# Fitting a nanobody to a bacterial heme-binding protein

How do you grip a surface where greasy and charged side chains sit side by side? This site on a bacterial heme-binding protein has strands carrying leucine, isoleucine and valine, with arginines, lysines and aspartates among them and on the nearby loops and helices. A binder has to cover the hydrocarbon without stranding the charges.

Every structure and binding effect described here is computed, not measured.

The target sequence: MKTKQVITLDDAKRVAAAARAEAAGNHWDVVIAIVDEGGHLKYFEREDAMIGSIEVAIAKAKSALLFRRPSKLWEDKVVAGNSGCLSMPGVLATEGGLPLIIGDDVVGAIGVSGVKSSEDGQVAAAGAKAL

The starting nanobody: QVQLVESGGGSVQAGGSLRLSCAASGSISNFNFMGWFRQAPGKEREGVAALNVDDGSTYYANSVKGRFTVSLDNAKNTVYLQMNSLKPEDTALYYCAAANYKILDRLSASLYSYWGQGTQVTVSA

The two are predicted to dock like this:
């Protein structure tokens, strides 16, 4: 049997606060979603981001968790003409999702949506760094 | 926005040494991982070495373990690759790469977002 670390609500709040600060510093309206190690929603916030970003942010987080990789990886493959990844269940091929990693363990994921995908990614990276 | 510029490439005889440098235009502290990759003619780009910017952990391809060392100089905003005991099969275009997020497959080129233009290393028999 192996032991693993799991994120707490306080961990998720710390990650979200850093992501929110990055978005606020750029005057970006975003949804921030964090999922636990099982892919279940742990934390969610949205002020004035468009409602279409709600499920996108959650899906970006779940994609990053499922594949243990940034959702940007799939975006880059599509841009390069390798669109077969779009058929894989759970892929969200747009930047803004990052796994939350401690050592060699994926302990959760963050997803951000509301502005350009690269800007969503910038916000997600600021959050992930605060873990 | 962030630019990575490699230098230090050149020609050397087998058994020799070279030190590659990668200068970043932005602060290296904004990255989580930096790595060195190489591509020989007709081959896929392959990971050589990587460094976790936050804790200093290093990762190496089996083909270079014990011969190559990756290191970071925060004061100079520069990552180095010290290459010792060079072999002809080390001949390649060497690239510096970075990511502003953590990576599990640290030598996988597809997971790095920022890339330099490369510097040529040629090792003659």
């Amino acid at each position: 049997m192996k032991t693993k670390q799991v994120i707490t609500l306080d961990d998720a709040k710390r990650v979200a606060a850093a992501a929110r600060a990055e978005a606020a510093g750029n005057h970006w309206d975003v949804v921030i979603a964090i999922v636990d190690e099982g892919g279940h929603l742990k934390y969610f916030e949205r002020e004035d981001a468009m409602i279409g970003s709600i499920e996108v942010a959650i899906a970006k987080a779940k994609s990053a968790l499922l594949f243990r990789r940034p959702s940007k990886l799939w975006e880059d493959k599509v841009v390069a003409g390798n669109s077969g990844c779009l058929s894989m269940p759970g892929v969200l091929a747009t930047e803004g999702g990052l796994p939350l990693i401690i050592g060699d363990d994926v302990v959760g994921a963050i997803g951000v949506s509301g502005v350009k995908s690269s800007e969503d990614g910038q916000v997600a990276a600021a959050g992930a760094k605060a873990l | 926005q962030v630019q990575l510029v490699e230098s230090g490439g050149g020609s050397v005889q087998a058994g020799g040494s070279l030190r590659l440098s990668c200068a970043a235009s932005g602060s290296i502290s904004n990255f989580n991982f930096m790595g060195w990759f190489r591509q020989a003619p007709g081959k896929e780009r392959e990971g050589v070495a990587a460094l976790n910017v936050d804790d200093g952990s290093t990762y190496y391809a089996n083909s270079v373990k014990g011969r190559f060392t990756v290191s970071l100089d925060n004061a100079k905003n520069t990552v180095y690759l010290q290459m010792n005991s060079l072999k002809p099969e080390d001949t390649a275009l060497y690239y510096c790469a970075a990511a502003n997020y953590k990576i599990l497959d640290r030598l996988s080129a597809s997971l790095y977002s920022y890339w330099g233009q490369g510097t040529q290393v040629t090792v003659s028999a």

Numbering runs sequentially along each chain, with no antibody scheme, and residues are the nanobody's unless assigned to the target. Each design modifies the current lead, initially the starting sequence.

## The target's Lys129, strands and Arg69

What happens with Asp54Val and Ser113Asn? Asp54, in CDR2, forms a salt bridge with the target's Lys129, while Ser113, in CDR3, grazes the target's Lys72. Predicted affinity decreases. Neither replacement holds a steady contact, and leaving the lysine without its acidic partner may be part of the cost.

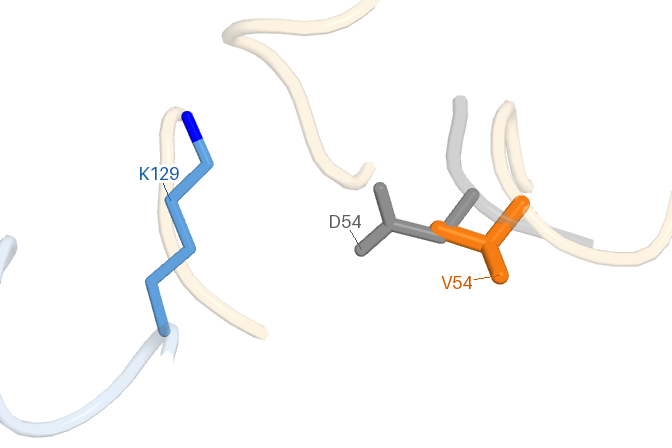
Asp54Val beside the target's Lys129, with the old side chain in gray, the new one in orange and the target's residues in blue. Throughout, dashed lines are the polar contacts of just the one model drawn; the text goes by what most predictions agree on, which may be fewer bonds.

How does CDR3 take Tyr101Ile and Leu104Tyr? Tyr101 rests on the target's Pro70 and Leu98, and Leu104 nestles against the target's Arg68, Ile101, Asp104 and Val106. The modelled interface deteriorates sharply. No reliable pose emerges, so the cause is uncertain, though both nonpolar contacts face a very different shape.

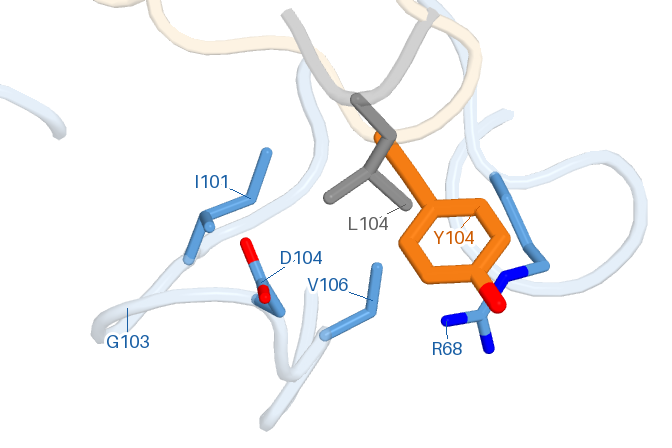
Leu104Tyr among the target's Arg68, Ile101, Gly103, Asp104 and Val106.

What about Asp54Tyr with Asp105Glu? These aspartates pair with the target's Lys129 and Arg69, respectively. Predicted affinity stays about level. Tyr54 hydrogen-bonds to the lysine and Glu105 keeps the salt bridge, so both target charges still have polar partners, which may explain the tolerance. The current lead stays.

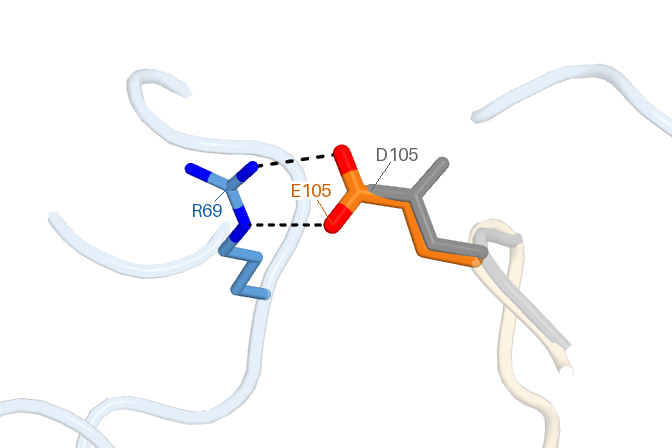
Asp105Glu next to the target's Arg69.

## CDR3 between the target's Leu73 and Ile101

What do Asn100Ala and Ser110Val do? Asn100 only brushes the target's Ala125, and Ser110 the target's Leu73. The pair is predicted to weaken binding. Val110 now packs against the leucine while Ala100 remains marginal, so the contacts do not explain the decline.

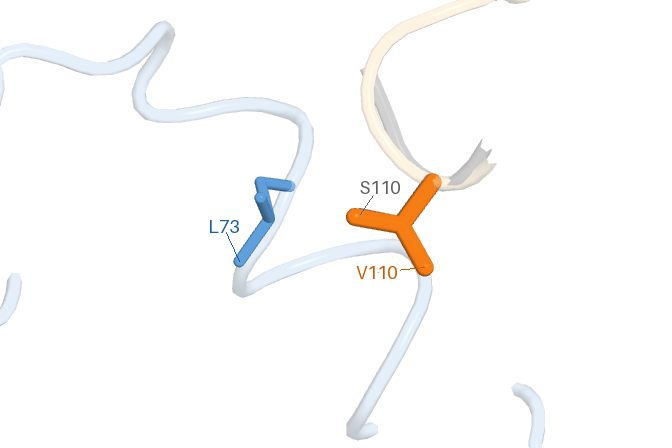
Ser110Val beside the target's Leu73.

How do Leu104Ile and Ser110Gly fare? Leu104 reaches from the target's Arg68 to its Val106, whereas Ser110 hardly meets the target's Leu73. The modelled interface deteriorates. Ile104, branched closer to the backbone, loses the arginine contact in this model. Glycine may also loosen the loop.

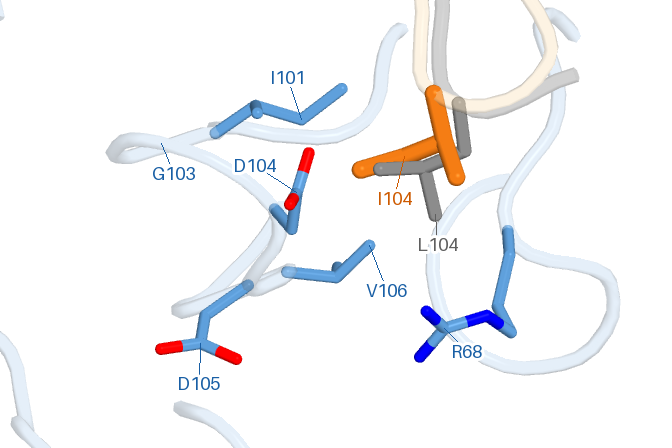
Leu104Ile with the target's Arg68, Ile101, Gly103, Asp104, Asp105 and Val106.

What follows from Lys102Arg and Leu104Gly? Lys102 lies against the target's Ile101 and hydrogen-bonds to its backbone, and Leu104 covers the same isoleucine and its neighbours. Predicted affinity decreases steeply, and the model finds no dependable pose. Removing the leucine side chain plausibly leaves a gap, although the bulkier tip of arginine could contribute.

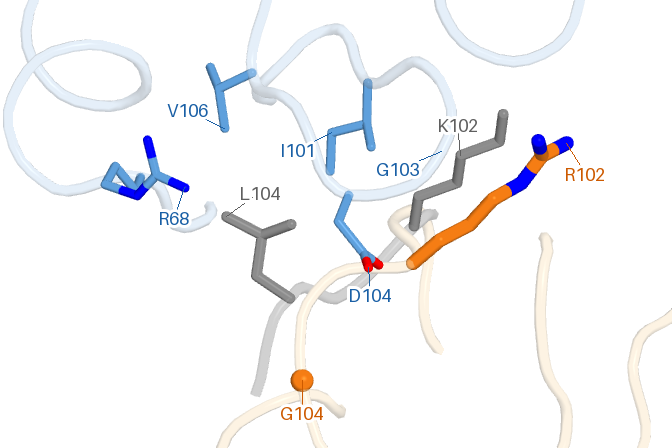
Leu104Gly and Lys102Arg near the target's Arg68, Ile101, Gly103, Asp104 and Val106.

What comes of Ile103Leu with Asp105Glu? Ile103 skims the target's Ile101, and Asp105 pairs with the target's Arg69. The modelled interface improves, making this the current lead. The contacts are essentially unchanged and offer no clear reason. Glu105 has already appeared in a level result, which hints at a role for Leu103 without isolating it.

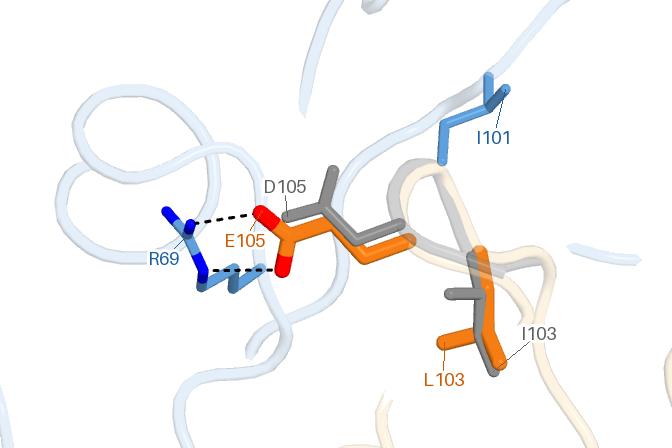
Asp105Glu and Ile103Leu with the target's Arg69 and Ile101.

How do the rings of Asp54Trp and Lys102His fit? Asp54 bridges to the target's Lys129, while Lys102 holds the side chain and backbone of the target's Ile101. This design is predicted to weaken binding greatly, and has no trustworthy pose. Histidine may lack lysine's reach, or tryptophan may be too bulky where tyrosine was accommodated.

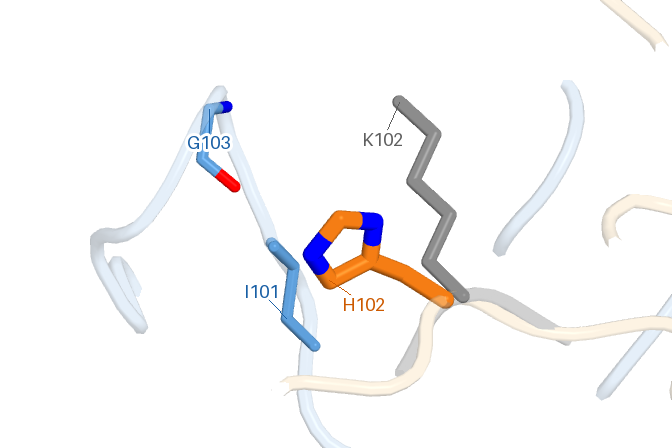
Lys102His, laid onto the earlier design's pose, by the target's Ile101 and Gly103.

And Leu103Tyr with Leu104Lys? Leu103 makes glancing contact with the target's Ile101, while Leu104 sits snugly against it and the target's Arg68, Asp104 and Val106. Predicted affinity decreases dramatically, with no convincing placement for the nanobody. A positive charge beside hydrocarbon and an arginine is a likely problem, but the added ring could also interfere.

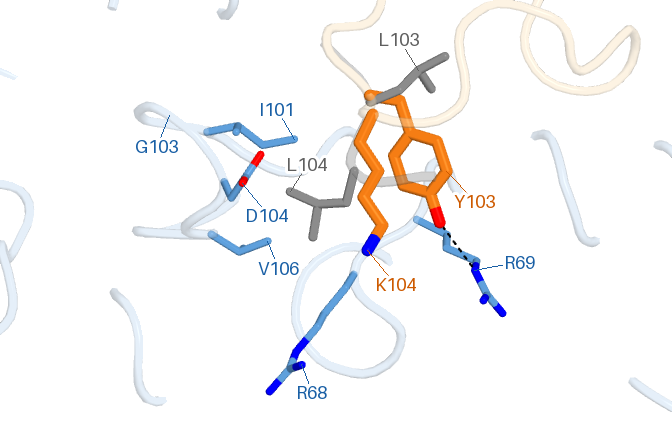
Leu104Lys and Leu103Tyr near the target's Arg68, Arg69, Ile101, Gly103, Asp104 and Val106.

## Around the target's Pro70 and neighbouring helices

What is the effect of Ser29Gln and Tyr101His? Ser29, in CDR1, hydrogen-bonds through its backbone to the target's Lys129, and Tyr101 lies on the target's Pro70 and Leu98. The modelled interface deteriorates, even though these contacts all persist. Perhaps the smaller, more polar histidine covers that nonpolar patch less well.

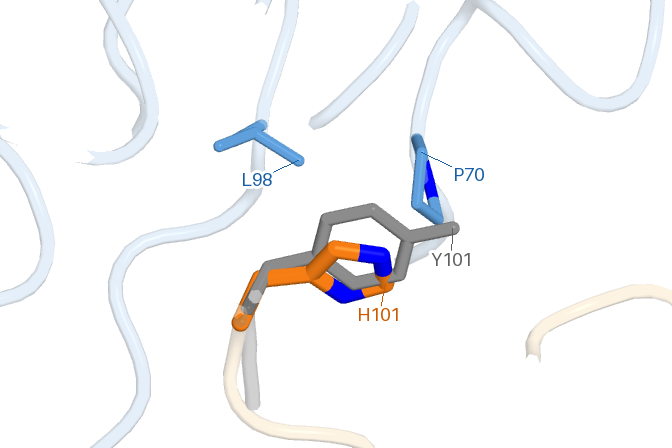
Tyr101His against the target's Pro70 and Leu98.

Where do Asn100Thr and Ser110Glu take the design? The old residues sit at the fringes of the target's Ala125 and Leu73, respectively. Predicted affinity increases, and this becomes the current lead. Glu110 lays its carbon chain on the leucine and forms a salt bridge with the target's Lys77, while Thr100 stays peripheral and Ser29 loses its hydrogen bond. Valine offered packing alone, so the charge pair is an appealing explanation, though position 100 also differs.

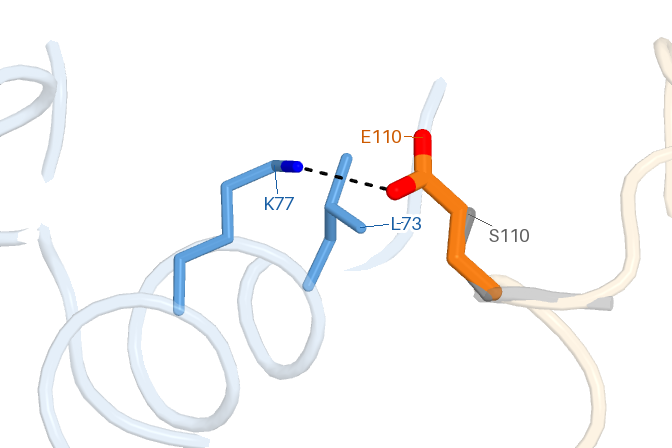
Ser110Glu with the target's Leu73 and Lys77.

What do Asn32Phe and Tyr101Trp bring? Asn32, in CDR1, grazes the target's Lys129, and Tyr101 covers the target's Pro70 and Leu98. Together the changes are predicted to weaken binding severely. Phe32 packs on the lysine and Trp101 additionally reaches the target's Lys72, but Asp54 loses its salt bridge. The bulky rings may nudge the nanobody out of position despite touching more surface.

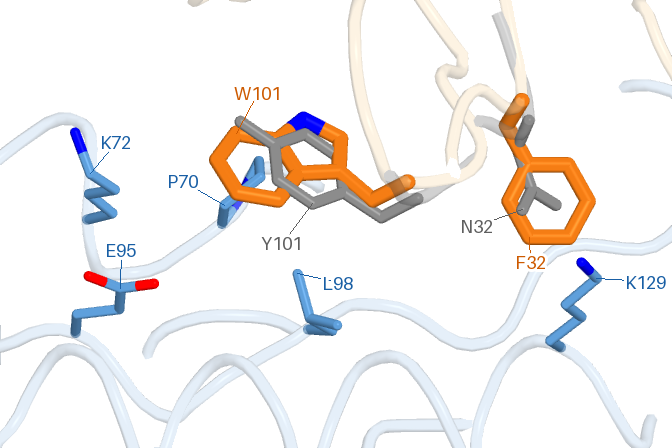
Tyr101Trp and Asn32Phe with the target's Pro70, Lys72, Glu95, Leu98 and Lys129.

## The target's Asp104 loop and the edges of the site

How do Leu104Ile and Arg106Asn play out? Leu104 occupies its patch beside the target's Arg68, while Arg106 pairs with the target's Asp104 and hydrogen-bonds to the backbone of the target's Gly103. Predicted affinity decreases. Ser29 regains its hydrogen bond, but Ile104 again misses the arginine and Asn106 has no lasting contact. Short, neutral asparagine probably cannot replace arginine's reach and charge.

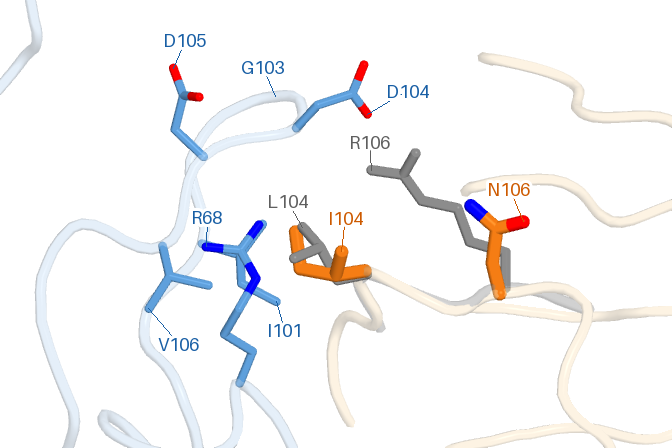
Leu104Ile and Arg106Asn with the target's Arg68, Ile101, Gly103, Asp104, Asp105 and Val106.

What happens in CDR1 with Asn32Ala and Phe33Thr? Asn32 lightly touches the target's Lys129, and Phe33 has no stable contact. The modelled interface improves, and the current lead takes on both changes. Neither new residue engages the target steadily. Elsewhere, Ser29 recovers its hydrogen bond and Leu103 settles on the target's Pro70, while Asp54 loses its salt bridge and Leu111 leaves the target's Arg69. The smaller side chains may act indirectly, letting the loops reseat.

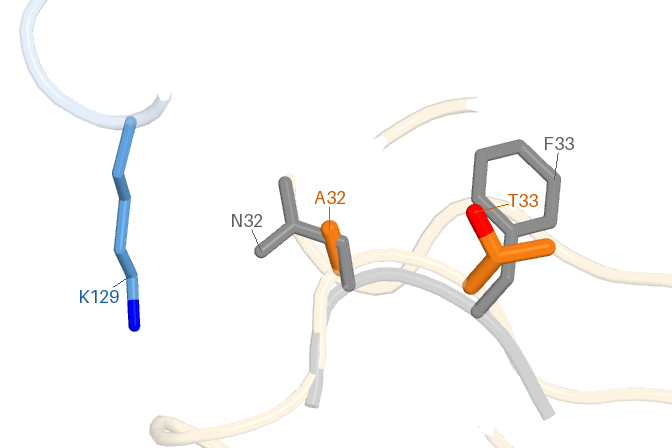
Asn32Ala and Phe33Thr, shown with the target's Lys129.

What about Ser29Asp alongside Leu104Ile? Ser29 bonds to the target's Lys129 through its backbone, and Leu104 packs on the target's Arg68, Ile101, Asp104 and Val106. Predicted affinity is little changed, and the current lead is retained. The backbone bond survives, and this time Ile104 keeps all of leucine's partners. Isoleucine's fit may depend on the surrounding loops, or Asp29 may offset a small cost.

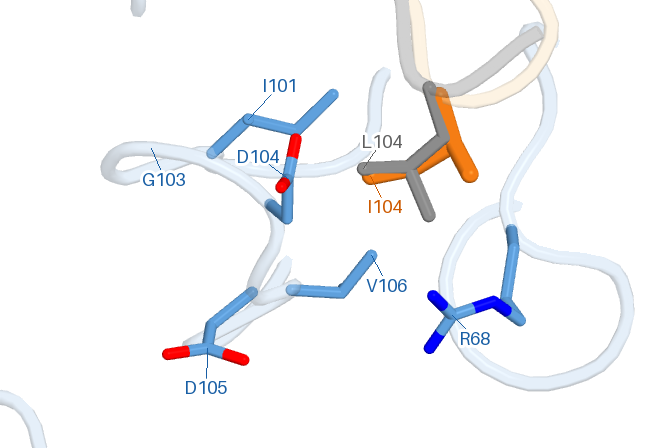
Leu104Ile amid the target's Arg68, Ile101, Gly103, Asp104, Asp105 and Val106.

How do Leu103Asn and Ser113Asp fare? Leu103 now rests on the target's Pro70, and Ser113 just reaches the target's Lys72. The combination is predicted to weaken binding. Asn103 only skims the target's Pro70 and Ile101. Asp113 packs on the lysine and forms a salt bridge, but also approaches the target's Asp76. Lost packing and like-charge repulsion could each outweigh the gain.

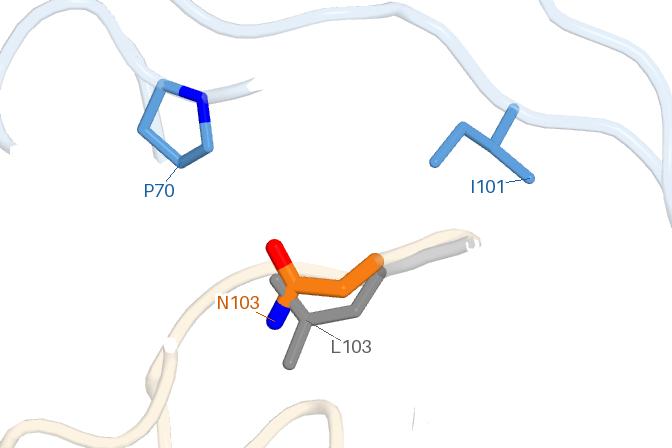
Leu103Asn beside the target's Pro70 and Ile101.

## What this surface asks of a binder

The best design overall carries Asn32Ala, Phe33Thr, Asn100Thr, Ile103Leu, Asp105Glu and Ser110Glu. Its interface is modelled with confidence, and its predicted affinity is far above the starting nanobody's.

Its sequence: QVQLVESGGGSVQAGGSLRLSCAASGSISNFATMGWFRQAPGKEREGVAALNVDDGSTYYANSVKGRFTVSLDNAKNTVYLQMNSLKPEDTALYYCAAATYKLLERLSAELYSYWGQGTQVTVSA

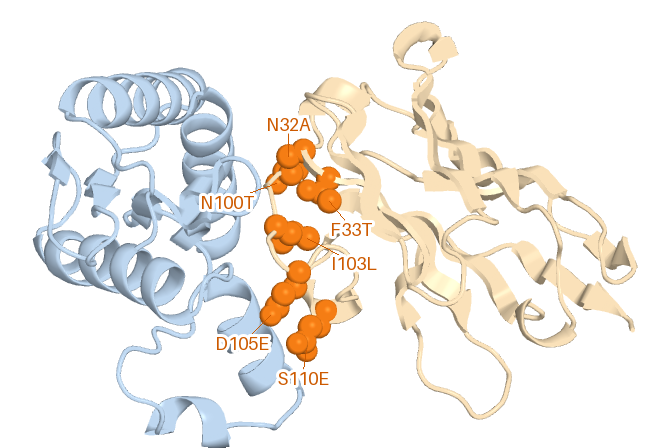
The final complex, with the target in pale blue, the nanobody in pale orange and side chains that differ from the start as orange spheres.

Because changes came in pairs, preferences at single positions are inferences. CDR3 carries most of the interface, and the predictions favor moderately sized packing residues there: Tyr101 on the target's Pro70 and Leu98, Leu103 on that proline, and Leu111 on the target's Leu73. The carbon chain of Lys102 lies on the target's Ile101. Position 104 suits leucine, or sometimes isoleucine, against the target's Arg68, Ile101, Asp104 and Val106.

Around this packing, the predictions favor complementary charges: an acid at 105 for the target's Arg69, Arg106 for the target's Asp104 and Gly103 backbone, and Glu110 for the target's Leu73 and Lys77. In CDR1 they favor the small pair at 32 and 33, with the backbone at 29 meeting the target's Lys129. The Asp54 salt bridge appears dispensable in that setting.

The modelled results argue against tyrosine, glycine or lysine at 104, replacing Tyr101 or Lys102, shortening Arg106, and placing an acid near the target's Asp76. Extra contact alone does not ensure better predicted binding here.